User: The target is a PAS domain-containing protein from Alphaproteobacteria: MDFTALVELASGREAVPSDAMSANPPRSLPFNNALDLAEFQSVHEIVTGMSDDGVVVWDKFDIAPFAALMPSIATLDQFKTDAGEDDYIYRFVGQNLETIAKRSLRKTSLREVLHGKNRDAILQEYGATLTGRVPRASTGNVDISDLVWVRYLRFLYPVRTKTGVDRLLLFMLFAAP

The starting design is this 63-residue minibinder: MKLTEKQMKEKYGKDFDAFMNWFDDEFKELVKDGAVKESKYKDVRKTIVDEFQPYIPFKRAVE

Modelled complex:
């Protein structure tokens, strides 16, 4: 199944959001259908070798097998804000993601760089991935910058560190009309 | 035929330099995070040079 077909499967026949007020929030894709995409199949095969039961084990993690994909990968750590809310801080960030964002993202948090209903949906999706301990696939429009017509496909993996399942590994592909 | 690193630097100048600076900075952080051994630098760098793009590599939207 190709990128366009994955997006159509996830989107159904939803009305197009008003372009004046919002980006599309992320929408879930059936993860097993996402494995038909060659780029994702390659990532999944490598990630499975570093995982226990769908959770990446950071002590097994090695970026070297992903070297060709480093521009498209990021990692984030979950933390609690001073107000006790979940947030996520970027650690490693691939160059393609920073080009789309039009800024450096390393050591910035999701609450710093995202806003509104789309932020809330992304925070929920990331939290659910960590709590559920299963990988996810999703699609949406870029909203971290003014490139709001660019669509993405995002693959999320929960990552176990020494403190728990509190890190995310993500892989993103981008498409434009 | 892929361009050599020298040819990429000559053709793309500051954009190629910025990409390689990004790589060097992020590789150091990955070593600190335990996500790669420092001894892998040359092999990973060789791969990354071939992945430089002067613009975002988009998937075709209709495929």
């Amino acid at each position: 199944m190709d990128f366009t077909a994955l997006v159509e499967l996830a989107s159904g026949r939803e009305a197009v959001p008003s372009d004046a007020m919002s980006a599309n929030p992320p929408r879930s894709l059936p993860f097993n259908n996402a494995l038909d995409l060659a780029e994702f199949q390659s990532v999944h095969e490598i990630v499975t070798g570093m995982s226990d039961d769908g959770v990446v084990v950071w002590d097994k993690f090695d970026i070297a097998p992903f070297a060709a994909l480093m521009p498209s990968i990021a990692t984030l750590d979950q933390f609690k804000t001073d107000a006790g809310e979940d947030d996520y801080i970027y650690r490693f960030v691939g160059q393609n993601l920073e080009t789309i964002a039009k800024r450096s993202l390393r050591k910035t948090s999701l609450r710093e760089v995202l806003h509104g209903k789309n932020r809330d949906a992304i925070l929920q999706e990331y939290g659910a991935t960590l709590t559920g301990r299963v990988p996810r696939a999703s699609t949406g429009n870029v909203d971290i910058s003014d490139l709001v017509w660019v669509r993405y496909l995002r693959f999320l993996y929960p990552v176990r560190t020494k403190t728990g399942v509190d890190r995310l590994l993500l892989f993103m592909l981008f498409a434009a009309p | 035929m892929k361009l050599t690193e020298k040819q990429m630097k000559e053709k793309y100048g500051k954009d190629f330099d910025a990409f390689m600076n990004w790589f060097d900075d992020e590789f150091k952080e990955l070593v600190k995070d335990g996500a790669v051994k420092e001894s892998k630098y040359k092999d990973v760098r060789k791969t990354i040079v071939d992945e430089f793009q002067p613009y975002i590599p988009f998937k075709r939207a209709v495929e």

How does it sit?

Expert: Binder helix 2 lays Phe19, Trp22, Phe23 and Leu30 across a largely hydrophobic target surface that includes Ile63, Met70, Pro71 and Phe92, while its Glu26 and Asp33 pair with target Arg106 and Arg91. The following loop meets target Trp58, Phe61 and Ile63, and helix 3 runs from target Ala64 toward Phe174. All structures and outcomes here are computed predictions, with no experimental confirmation.

User: The first candidate combines Ala35Val and Glu63Met. Loop residue Ala35 rests on target Trp58 and Phe61 and shares a backbone hydrogen bond with target Ile63; Glu63 has no lasting contact. What happens?

Expert: It is a poorer predicted binder, so the start remains the working design. Val35 keeps the same contacts and Met63 finds none. A branched side chain may suit the loop less well, but the contacts don't explain the loss.

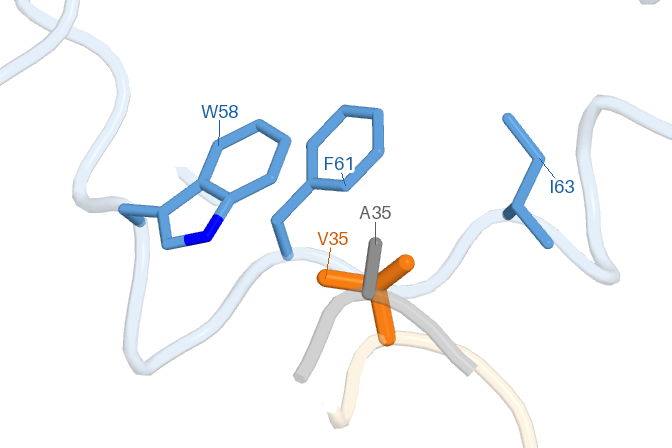
Ala35Val by target Trp58, Phe61 and Ile63, with the old side chain gray, the new one orange and target residues blue. These views use one predicted model apiece and draw its polar contacts as dashes; a bond that most other predictions lack is treated as absent in the text.

User: What about Lys40Pro with Ile48Arg? Both are in helix 3, where Lys40 is free of the target and Ile48 lies against its Met70 and Pro71.

Expert: The pair is predicted to be strongly deleterious, with no reliable pose. Arginine would bring charge into a hydrophobic contact, and proline could disturb the helix; either might be responsible.

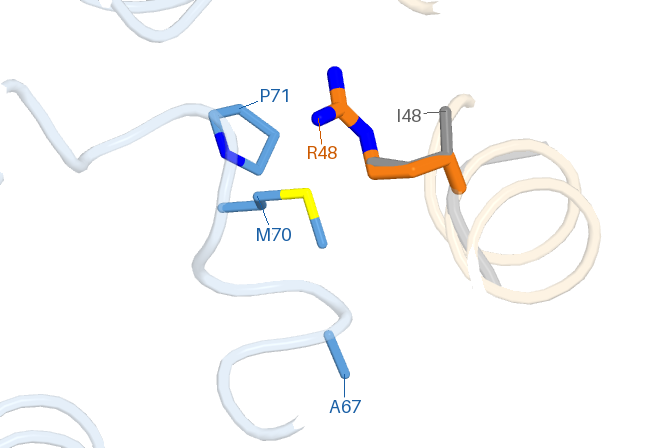
Ile48Arg by target Ala67, Met70 and Pro71.

User: And Val36Leu with Lys40Phe? Loop residue Val36 touches target Ile63, which Lys40 does not reach.

Expert: This candidate underperforms badly in silico and cannot be placed confidently. The longer leucine may fit poorly beside target Ile63, though the phenylalanine could equally be at fault.

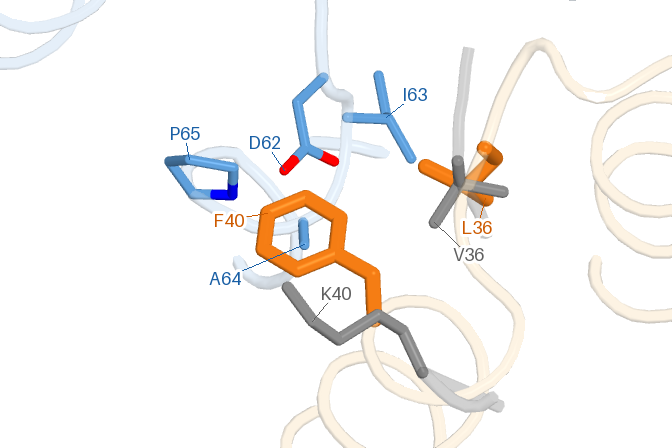
Val36Leu and Lys40Phe overlaid on the earlier pose, by target Asp62, Ile63 and Ala64.

User: How does Asp33Glu fare? Asp33 forms a salt bridge with target Arg91, and its backbone hydrogen-bonds to target Trp58.

Expert: It is predicted to be neutral and is not kept. Glu33 loses the hydrogen bond but holds the salt bridge, suggesting that the negative charge matters more than exact length.

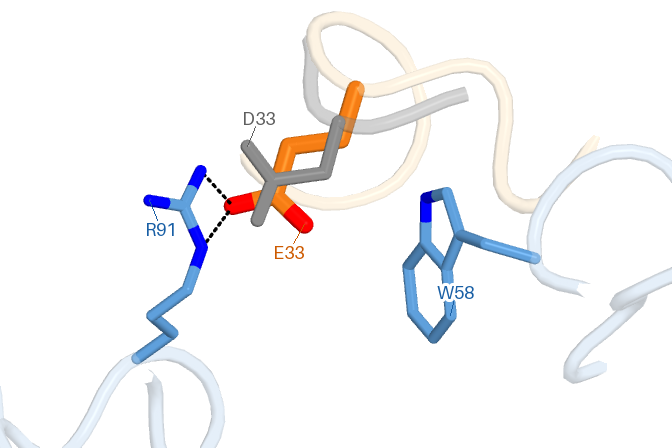
Asp33Glu by target Trp58 and Arg91.

User: Next is Phe23Glu with Ala61Leu. Phe23 leans on target Met70, while Ala61, in helix 3, only grazes target Ala175.

Expert: Together they are expected to hurt greatly, and no dependable pose emerges. Trading an aromatic ring for a charge beside methionine is a plausible cause, although the added bulk of Leu61 may contribute.

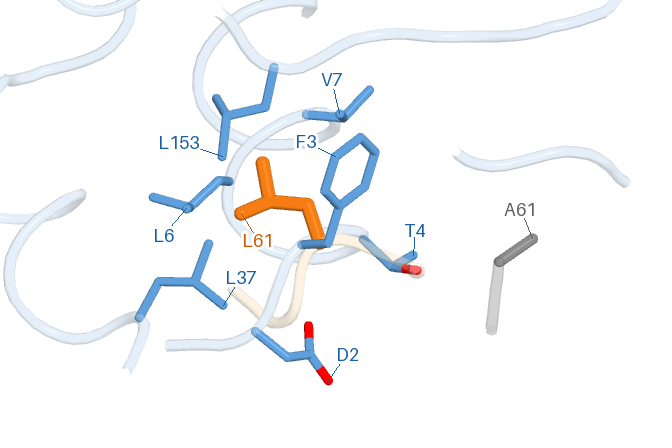
Ala61Leu overlaid on the earlier pose, by target Phe3, Leu6, Leu37 and Leu153.

User: What of Phe19Leu with Asp33Lys? Phe19 covers target Pro71 and Gln95, and Asp33 is the partner of target Arg91.

Expert: The result is a much poorer predicted binder, with its placement uncertain. Lys33 would face the arginine with a like charge, and Leu19 offers less surface than a ring. Their effects cannot be separated.

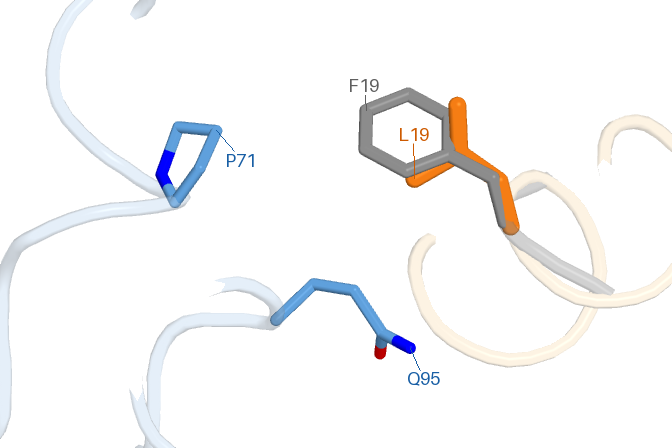
Phe19Leu overlaid on the earlier pose, by target Pro71 and Gln95.

User: Suppose Ile48Leu comes alone, at the contact with target Met70 and Pro71?

Expert: It makes no appreciable difference in silico, so Ile48 stays. Leucine reaches both target residues, although binder Pro57 loses touch with target Asn96. A hydrophobic side chain of the same size apparently serves as well.

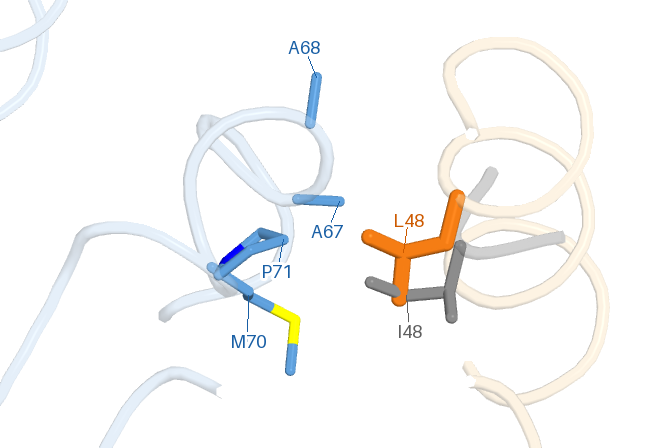
Ile48Leu by target Ala67, Ala68, Met70 and Pro71.

User: Then Glu26Asp with Asp33Asn? Glu26 lies against target Phe92 and Arg106 and forms a salt bridge with the latter; Asp33 engages target Arg91 and Trp58.

Expert: These edits are predicted to be highly deleterious. Asp26 keeps Phe92 and the salt bridge but no longer packs along Arg106. Asn33 retains its hydrogen bond but, being uncharged, loses the Arg91 salt bridge. The pose shifts: binder Leu30 gains target Met70, while Trp22 leaves target Met70 and Phe92, and Phe19 leaves target Gln95. The two acids may help hold helix 2 in register.

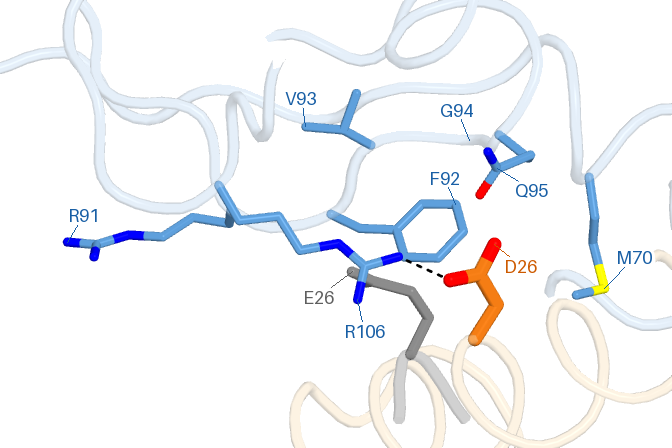
Glu26Asp by target Arg91, Phe92 and Arg106.

User: How about Val36Tyr with Ile48Trp? Val36 meets target Ile63, and Ile48 meets target Met70 and Pro71.

Expert: The candidate underperforms by a wide margin in silico, without a trustworthy pose. Both sites start with compact aliphatic side chains, and one or both may lack room for a large ring.

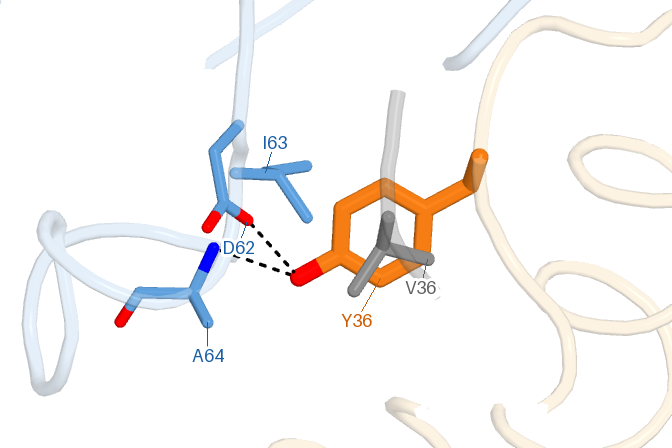
Val36Tyr by target Asp62, Ile63 and Ala64.

User: What if Glu26Asp, at the contact with target Phe92 and Arg106, is paired with Lys40Tyr, where lysine makes no steady contact?

Expert: That is expected to hurt, though less than the pairing with Asp33Asn. Tyr40 gains target Ala64, while Asp26 again keeps the salt bridge and loses its packing along Arg106. Glutamate's extra reach may be useful, but neither candidate isolates it.

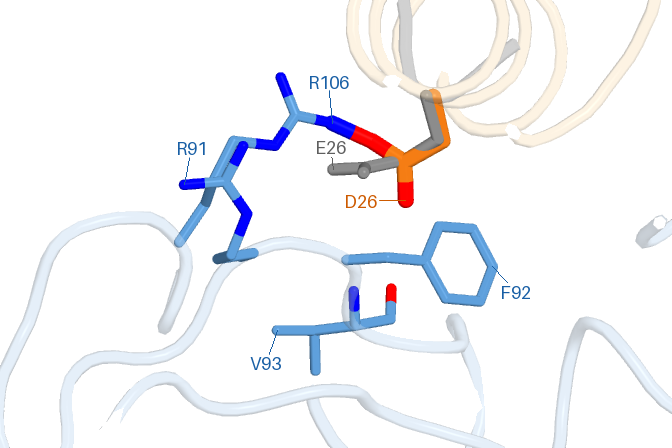
Glu26Asp by target Phe92, Val93 and Arg106.

User: And Leu30Ser with Ala35Glu? Leu30 spans target Ile63 and Phe92, and Ala35 sits against target Trp58 and Phe61.

Expert: This is a far poorer predicted binder, and its position on the target is unresolved. Both edits put polar groups against hydrophobic surface, which probably undermines the packing there.

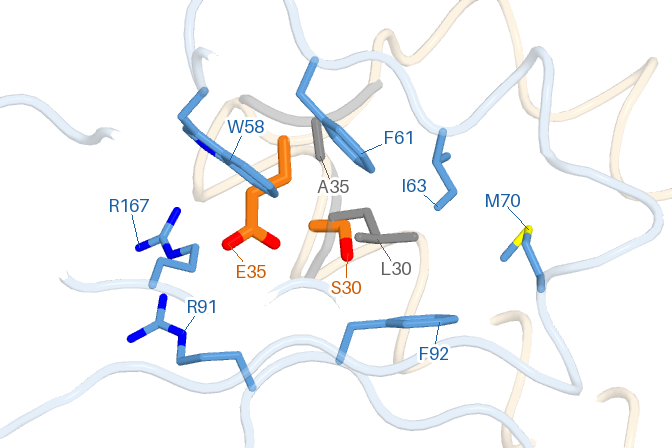
Leu30Ser and Ala35Glu overlaid on the earlier pose, by target Trp58, Phe61, Ile63 and Phe92.

User: Now Asp25Ser with Lys59Asn. Asp25, in helix 2, just brushes target Arg106. Lys59, in helix 3, has a salt bridge with target Glu39 and a backbone hydrogen bond with target Phe174.

Expert: The pair is predicted to be beneficial and becomes the working design. Ser25 hydrogen-bonds to target Arg106. Asn59 gives up the salt bridge, keeps the backbone bond and rests on target Leu173. The small hydroxyl may meet the arginine at a better angle than aspartate does, but either edit could supply the gain.

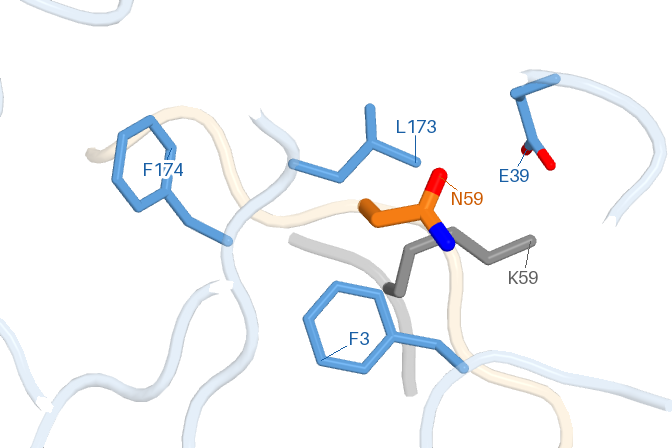
Lys59Asn by target Glu39, Leu173 and Phe174.

User: What does Pro54Val do on that background? Pro54 lies in helix 3 with no sustained target contact.

Expert: It greatly outperforms the working design in silico and is carried forward. Val54 makes no steady contact either, but its neighbors do: Tyr55 now lies on target Gln95 and hydrogen-bonds to target Thr99, and Phe58 also reaches Thr99. Binder Ile48 lets go of target Pro71. Proline cannot donate a backbone hydrogen bond and tends to kink helices, so removing it probably lets this stretch settle differently against the target.

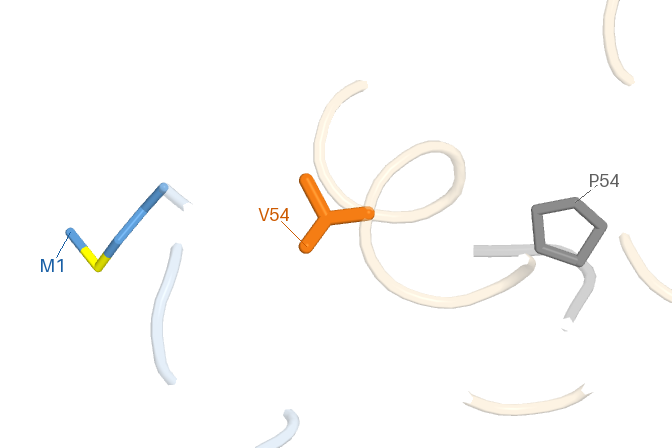
Pro54Val near target Met1, with the old binder overlaid on the new pose.

User: And Val44Arg? Val44, in helix 3, now sits against target Ala64 and Ala67.

Expert: It is expected to hurt severely, leaving no credible pose, so Val44 stays. Two alanines form a close, nonpolar surface that likely offers neither space nor a charge partner for arginine.

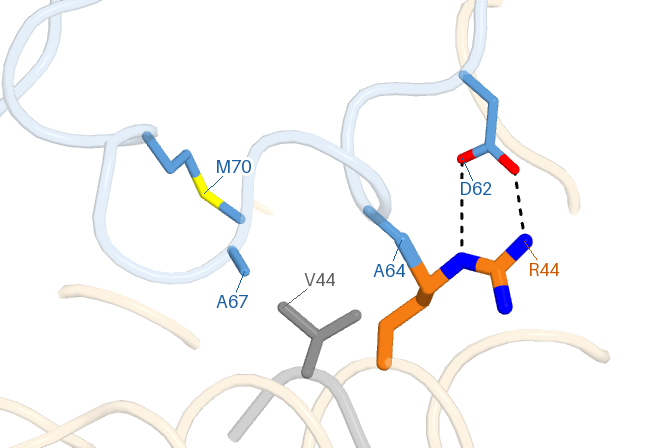
Val44Arg by target Asp62, Ala64, Ala67 and Met70.

User: What about Met8Leu with Asn59Lys, which restores the original lysine? Met8, in helix 1, is off the interface, and Asn59 now only skims target Thr99.

Expert: This candidate is a better predicted binder, and both edits join the working design. Lys59 lies against target Thr99, and binder Val62 gains target Leu147; Leu8 stays clear of the target. Lysine's longer chain may suit the repositioned helix, though Leu8 could be helping within the binder's fold.

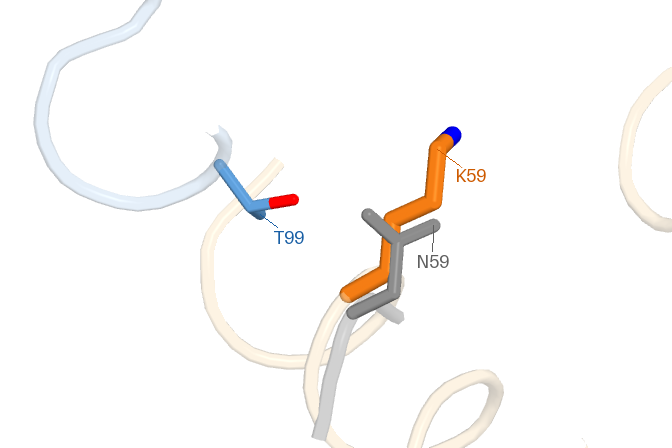
Asn59Lys by target Thr99.

User: How does Phe19Trp do, where the ring covers target Pro71 and Gln95?

Expert: The edit is predicted to be neutral, and Phe19 is retained. Tryptophan touches the same two residues, so the site seems to accept a larger ring without rewarding it.

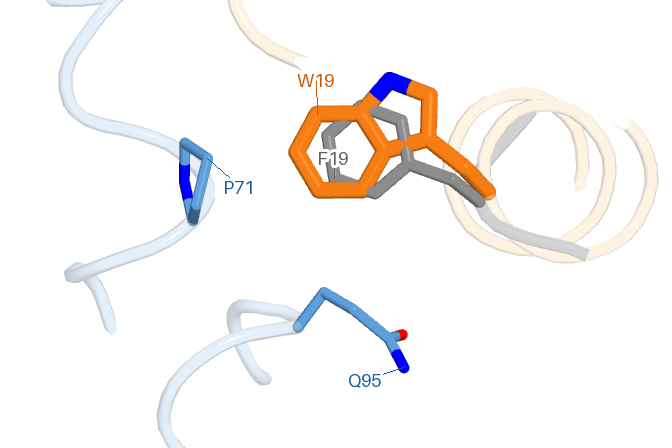
Phe19Trp by target Pro71 and Gln95.

User: And Ala35Tyr with Thr47Phe? Ala35 meets target Trp58, Phe61 and Ile63, while Thr47, in helix 3, rests on target Ala67 and Ala68.

Expert: The combination is predicted to be strongly deleterious and is dropped. Tyr35 extends its packing to target Ile63, Thr75 and Phe92 and hydrogen-bonds to Thr75; Phe47 keeps both alanines. Binder Glu29 and Asp33 gain contacts with target Arg106. But binder Trp22, despite a new hydrogen bond to target Gln95, loses target Met70, Pro71 and its bond to the Val93 backbone. The added bulk may lever Trp22 out of its seat, outweighing the new contacts.

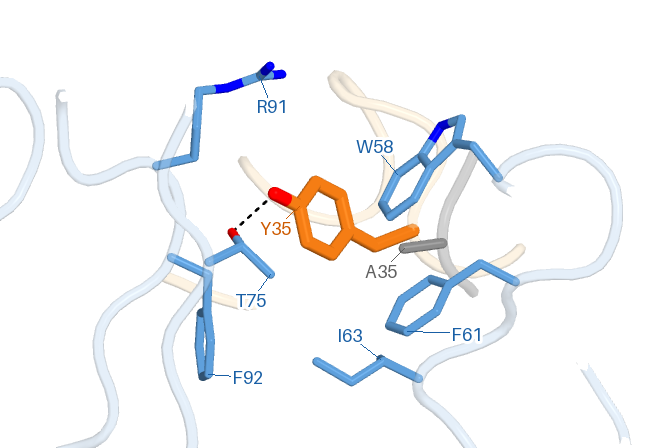
Ala35Tyr by target Trp58, Phe61, Thr75 and Phe92.

User: Which design is best overall?

Expert: The one carrying Met8Leu, Asp25Ser and Pro54Val, with position 59 back to lysine. It is a far better predicted binder than the start, with a confidently modelled interface: MKLTEKQLKEKYGKDFDAFMNWFDSEFKELVKDGAVKESKYKDVRKTIVDEFQVYIPFKRAVE

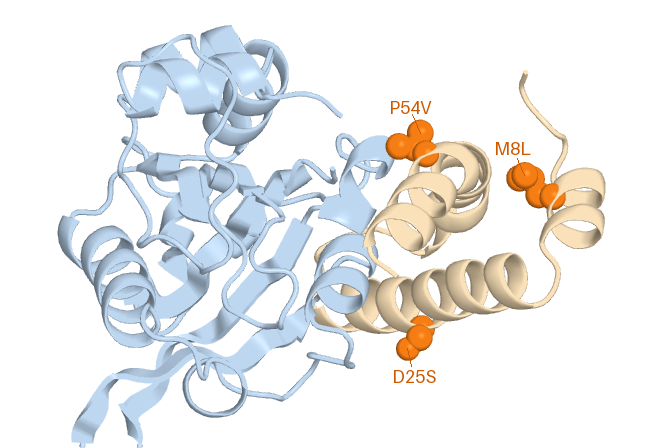
The final complex, with the target pale blue, the binder pale orange and side chains that differ from the start as orange spheres.

User: What does this target want from a binder?

Expert: The predictions favor hydrophobic cover over target Ile63, Met70, Pro71 and Phe92. Binder Trp22, never itself edited, is central, flanked by Phe23, Leu30 and an aromatic ring at 19. Beside this patch, they favor aspartate or glutamate at binder position 33 for target Arg91, and Ser25, Glu26 and Glu29 around target Arg106.

Along the loop and helix 3, they favor compact side chains: Ala35, Val36, Val44, Thr47 and isoleucine or leucine at 48. Farther along, valine in place of proline at 54 is favored, with Tyr55, Phe58 and Lys59 gathered around target Thr99 and Val62 reaching target Leu147.

They argue against arginine at binder position 44 and, less firmly because those edits come in pairs, against charges on the hydrophobic patch, large rings at the compact sites, a shorter acid at 26 and loss of the negative charge at 33.